# Side-chain chemistry at the surface of a copper-binding protein

The target, a copper-binding protein from Pseudomonadota, presents a site built largely from loops and helices, where nonpolar residues lie among charged and polar ones. A binder must exclude water from the former without leaving the latter buried and unpaired.

Target sequence: MKSLILSAAFAFVSLPALADGAKSFAFGEPAPASTATRTVQVVLKDIAFEPGKLQVKAGETVRFVLINEGKLVHEFNLGDAAMHAEHQKEMAAMAGMDHGQMDHAAHGHDAANTVLVQPGQRAELTWTFRQSAPIEFACNVPGHYQAGMVGQLTIE

Starting minibinder: QHHEEEEEEEEFIIIIIIIFLKEIKEILESLAKENPKNKHIIQKAIEIIEYMLELAEEFHHHHHHHDVEEIFKKIIDIARKIIRVIRKIEKEQ

None of these binders has been made or assayed, and all structures and binding outcomes are computed. Each variant is built from, and compared with, the incumbent, the best design up to that point. Edits are always to the binder, and target residues are identified as such.

In the starting model, binder helix 1 runs from target K89 and A92, past the target segment from P142 to A147, to target L72 and K71. Helix 3 lies alongside, against target Q146, A147 and I47.

## The middle of helix 1

Computationally, the variant carrying E23Y and E34D binds far less well than the incumbent. E23 originally rests against target L72 and hydrogen-bonds to target H144, while E34 forms a salt bridge with target K71. The variant cannot be placed reliably on the target. A bulky ring replacing the H144 partner is a plausible cause, although the shorter acid may contribute.

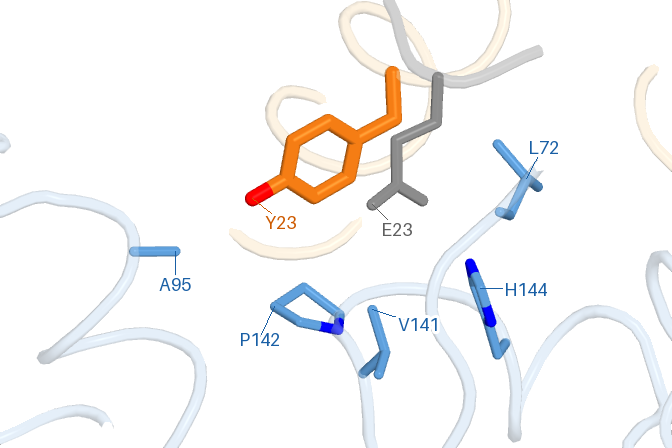
E23Y near target L72, P142 and H144, with the old side chain gray, the new one orange and target residues blue. Throughout, dashed lines are the polar contacts of just the one model drawn; the text goes by what most predictions agree on, which may be fewer bonds.

In the F20Y and E23I variant, the predicted interaction is greatly weakened. F20 ordinarily lies against target I47, G143, H144 and A147. Tyrosine adds a hydroxyl that may find no partner there, and isoleucine cannot hydrogen-bond to target H144. No dependable complex emerges to distinguish these explanations.

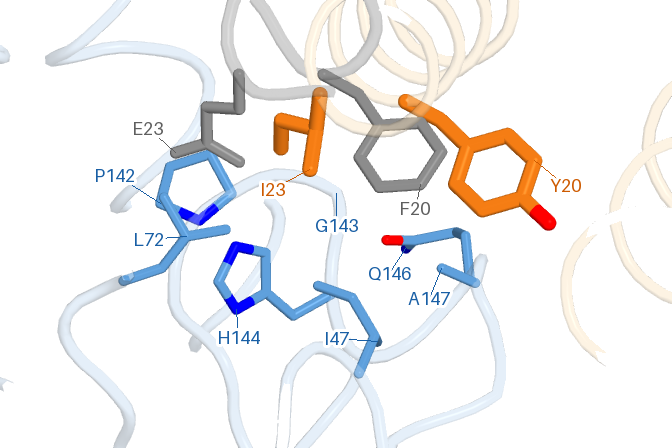
F20Y and E23I beside target I47, L72, G143, H144 and A147.

The edits I15L and S30Q make no appreciable difference to modelled binding. L15 settles against target A92, whereas I15 only grazes target G96. Q30 loosens the contact that serine makes with target K71, but binder L31 now meets that lysine, and E23 sits closer against target H144. These small shifts may cancel, and neither edit is kept.

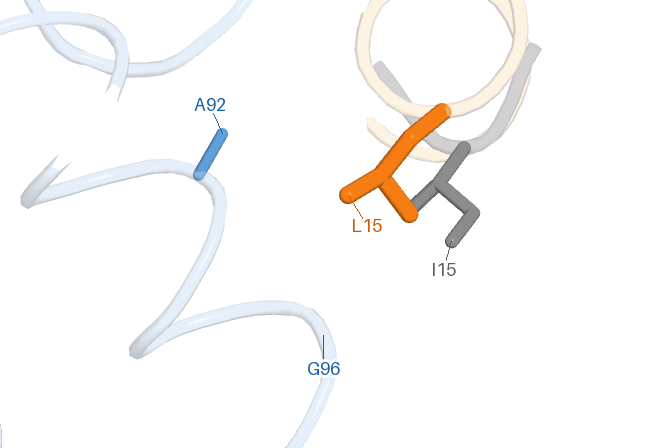
I15L with target A92 and G96.

With E23R and E34P in place, predicted binding is weaker than for the incumbent. R23 still lies against target L72 but loses the hydrogen bond to target H144, probably because arginine cannot accept one as a carboxylate can. P34 gives up the bridge to target K71 and may distort the helix. A new contact between binder R87 and target D46 does not compensate.

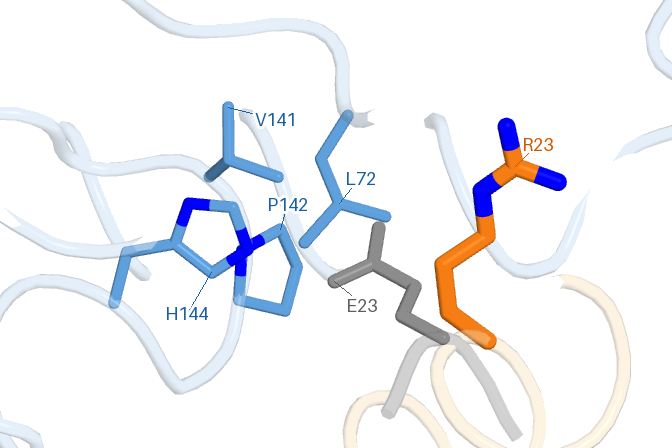
E23R among target L72, V141, P142 and H144.

## The surface around target G143

In the calculations, the variant carrying F20W and I76A compares very unfavorably with the incumbent. Tryptophan may be too large for the space beside target G143, while alanine removes most of the helix 3 side chain that covers target Q146. The binding geometry becomes uncertain, so neither edit can be singled out.

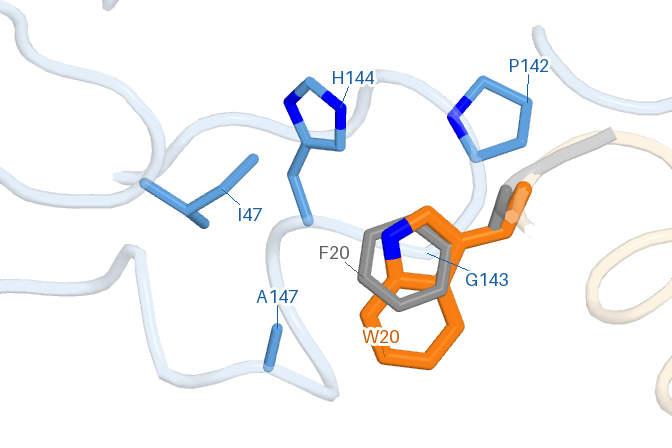
F20W facing target I47, G143, H144 and A147.

In the F20D and R80F variant, the computed interaction is severely weakened. Aspartate brings a charge to a largely nonpolar patch, where shedding its water would be costly. Phenylalanine cannot reproduce the hydrogen bonds from R80 to the backbone of target Q146 and A147. Either could explain why no credible arrangement is found.

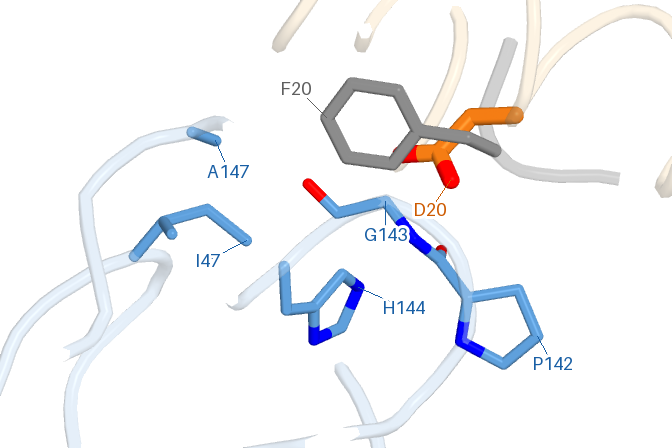
F20D with target I47, P142, G143 and A147.

The consequence of I19F and F20L is a large predicted gain in binding. I19 meets only target A95, but F19 extends across target A95, H99, M102, V141 and P142. L20 keeps target G143 and A147 while releasing I47 and H144, and binder R80 loses its bond to the target A147 backbone. The broad ring at 19 probably buries more surface, and the smaller neighbor may help it seat. Both edits pass into the new incumbent.

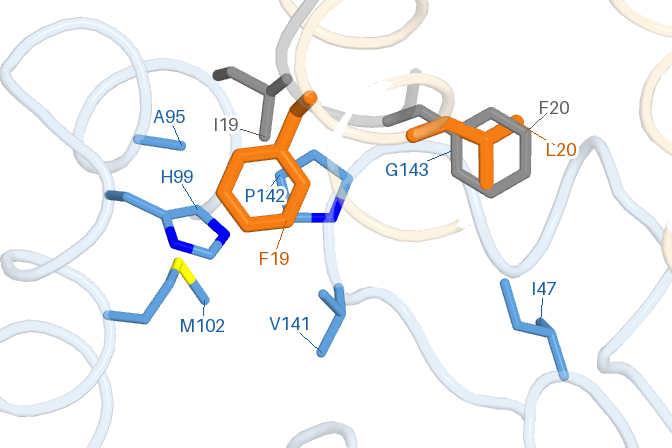
I19F and F20L amid target I47, A95, H99, M102, V141, P142 and G143.

## The flanks of helices 1 and 3

With F12W and I83M in place, binding is expected to be weaker than for the incumbent. F12 lies along target Q88, K89 and A92, whereas W12 shifts to target A92 and A93. M83 retains target I47 and also reaches D46. Losing the longer target side chains beneath the ring, or substituting a more flexible residue at 83, could outweigh the new contacts.

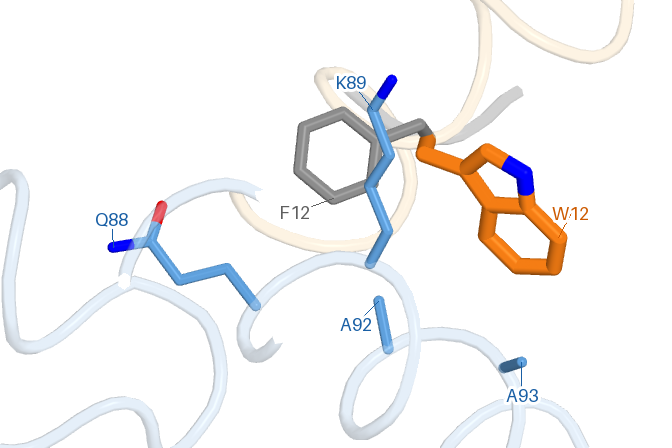
F12W beside target Q88, K89, A92 and A93.

Computationally, the variant carrying F19L and I86N binds much less well than the incumbent. Of the surface covered by phenylalanine, L19 keeps only target P142, and binder L20 slips off target A147. N86 hydrogen-bonds to the backbone of target D46, which isoleucine merely skims. That bond appears a poor exchange for the lost burial.

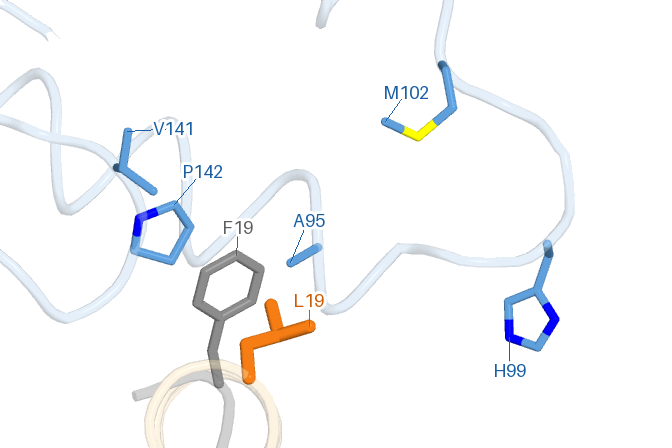
F19L opposite target A95, H99, M102, V141 and P142.

In the F19M and R87F variant, the modelled interaction is again greatly weakened. M19, like leucine, reaches only target P142. F87 spreads from target A48 onto K45 and D46, and binder R80 regains its bond to the target A147 backbone. Despite these additions, both variants lacking F19 fare badly, suggesting that a flat ring supplies coverage that these nonpolar chains cannot.

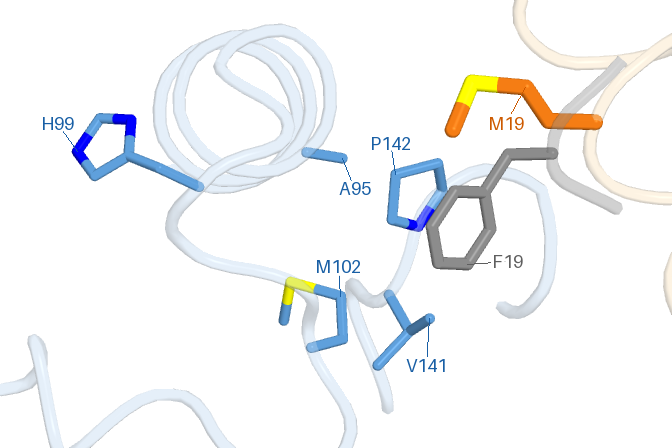
F19M with target A95, H99, M102, V141 and P142.

The edits E26R and E34Q leave predicted binding essentially unchanged. Position 26 stays marginal, brushing target K71 and L72 in place of L72 and H99. Q34 loses the salt bridge to target K71, while binder E9 forms one with target K89. Such exposed ion pairs may be worth little, or may offset each other. The incumbent stands.

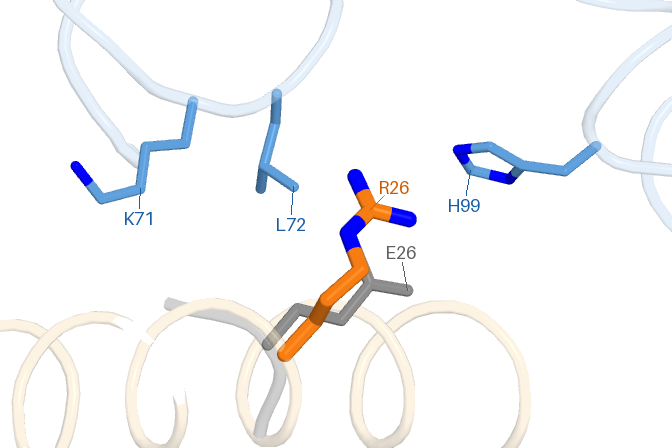
E26R near target K71, L72 and H99.

With F12I and R87E in place, computed binding falls below that of the incumbent. I12 leaves target Q88 and K89 and only grazes A92, which binder I16 now covers. E87 largely withdraws from target A48, and binder L20 loses target A147. Reduced packing may be responsible, as may an added negative charge in the vicinity of target D46.

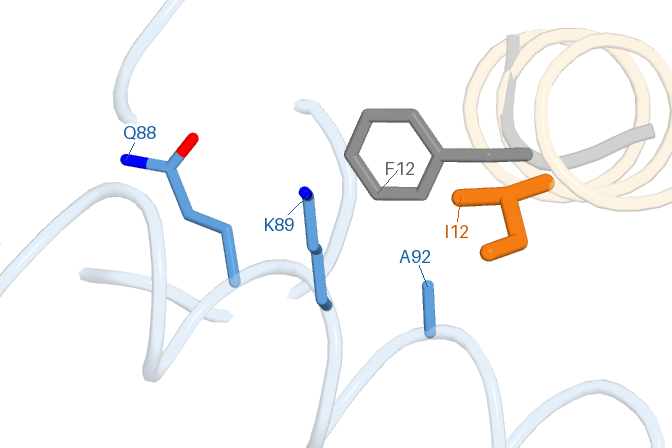
F12I alongside target Q88, K89 and A92.

By prediction, the variant carrying L20W and R87Y binds far more poorly than the incumbent. The contacts of L20 with target G143 and A147, and of R87 with target A48, give way to an unresolved binding geometry. Tryptophan at 20 has now accompanied this result with different partner edits, which points to crowding without clearing Y87.

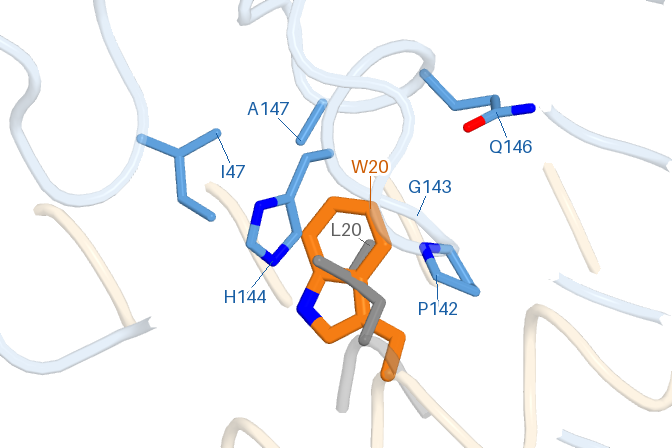
L20W facing target I47, G143, H144 and A147.

In the I24F and E26S variant, the predicted interaction is sharply weakened. F24 presses against target I47, which isoleucine only approaches, and S26 loses the faint contacts with target L72 and H99. Meanwhile, binder L20 and R80 both leave target A147, and R80 loses its bond to the target Q146 backbone. The ring may wedge the binder away from this segment.

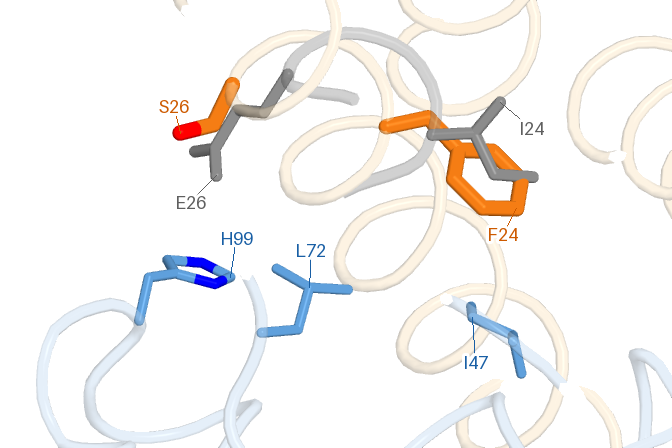
I24F and E26S with target I47, L72 and H99.

## Around target L72 and D46

The edits E23D and E70H yield a clear gain in modelled binding. D23 retains both the contact with target L72 and the hydrogen bond to target H144. Binder E26 now rests on target L72, while F19 releases target V141. Position 70, in helix 3, has no persistent target contact with either side chain. A shorter acid may hold the same bond with less flexibility, but the contacts do not establish the cause. Both edits enter the incumbent.

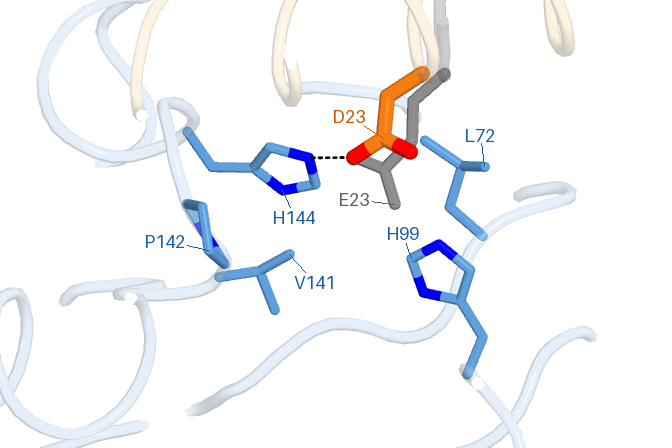
E23D among target L72, H99, P142 and H144.

With E26Q and I27D in place, expected binding is weaker than for the incumbent. Q26 preserves the contact with target L72. I27 spans target D46, I47 and L72, whereas D27 keeps only D46, setting one carboxylate beside another. Repulsion and lost nonpolar packing at 27 are the likelier explanation.

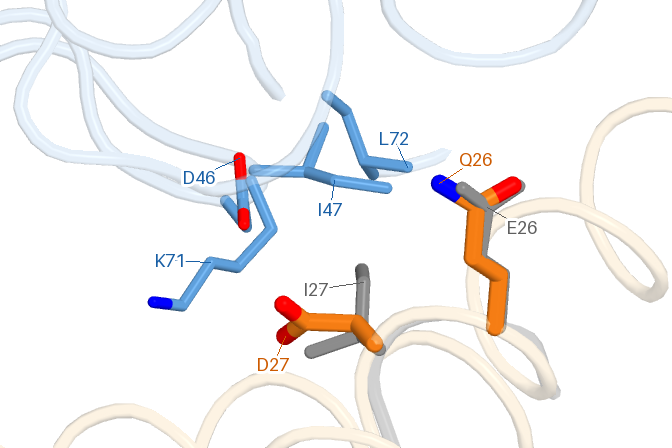
E26Q and I27D beside target D46, I47, K71 and L72.

Computationally, the variant carrying F12I and E34L binds comparably to the incumbent and is not adopted. I12 retains only target K89, and binder I16 picks up target A92 while leaving Q146. L34 loses the bridge to target K71. Neither the ring at 12 nor this bridge seems essential here, which casts more suspicion on R87E in the earlier F12I variant, although the background differs.

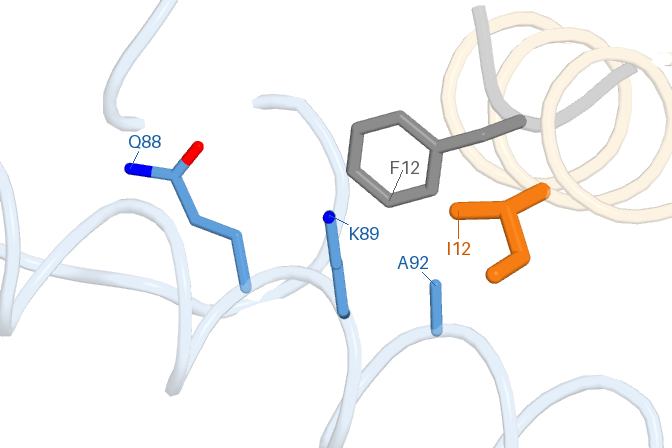
F12I with target Q88, K89 and A92.

In the I86V and R87N variant, the predicted interaction is weakened. V86 loses a glancing contact with target D46. N87 skims target D46 and A48 much as arginine does, and also brushes target I47. Such minor changes do not explain the result, though losing a positive charge near target D46 may matter.

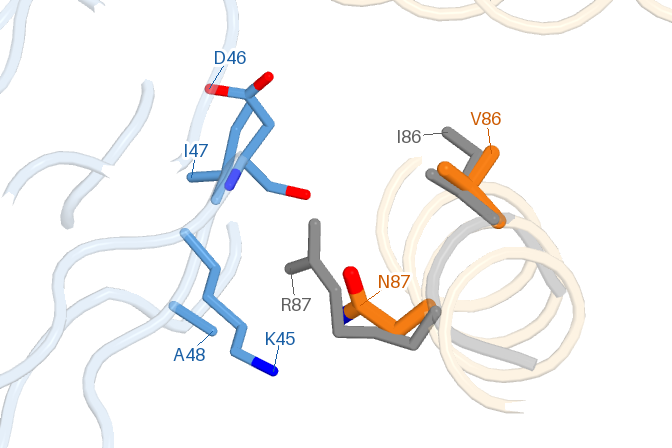
I86V and R87N near target K45, D46, I47 and A48.

## The interface as a whole

The best design carries I19F, F20L, E23D and E70H. It is predicted to bind far better than the starting minibinder, with a confidently modelled interface.

Final sequence: QHHEEEEEEEEFIIIIIIFLLKDIKEILESLAKENPKNKHIIQKAIEIIEYMLELAEEFHHHHHHHDVEHIFKKIIDIARKIIRVIRKIEKEQ

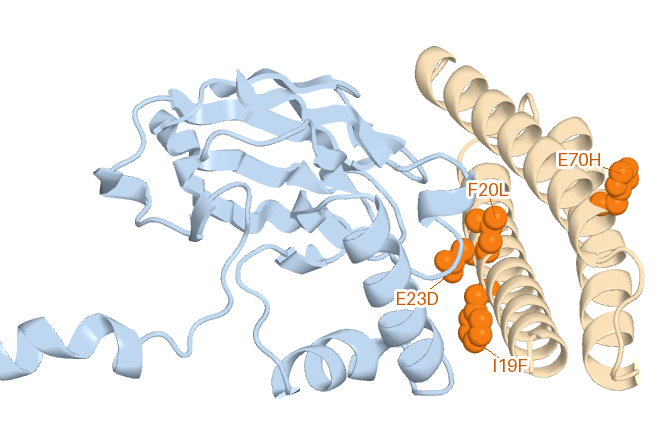
The final complex, with the target pale blue, the binder pale orange and side chains that differ from the start as orange spheres.

Because the edits come in pairs, preferences at single positions remain inferences. The predictions favor an aromatic ring at binder position 19, over target A95 and P142, next to a moderately sized nonpolar residue at 20, against target G143 and A147. They favor a carboxylate at 23 to hydrogen-bond with target H144, with aspartate in the best design, and a nonpolar residue at 27 against target I47 and L72. Helix 3 supports this core through F72 and I76 on target Q146, I83 on target I47, and R80 bonded to the target Q146 backbone. Positions 12, 26, 30 and 34 appear more tolerant.

The predictions disfavor leucine or methionine at 19, larger rings or an acid at 20, loss of the carboxylate at 23, added bulk at 24, and new negative charge near target D46. Every replacement of R87 also accompanies weaker modelled binding, so arginine is the cautious choice there. Extra peripheral contacts do not appear to repay disruption of the central packing.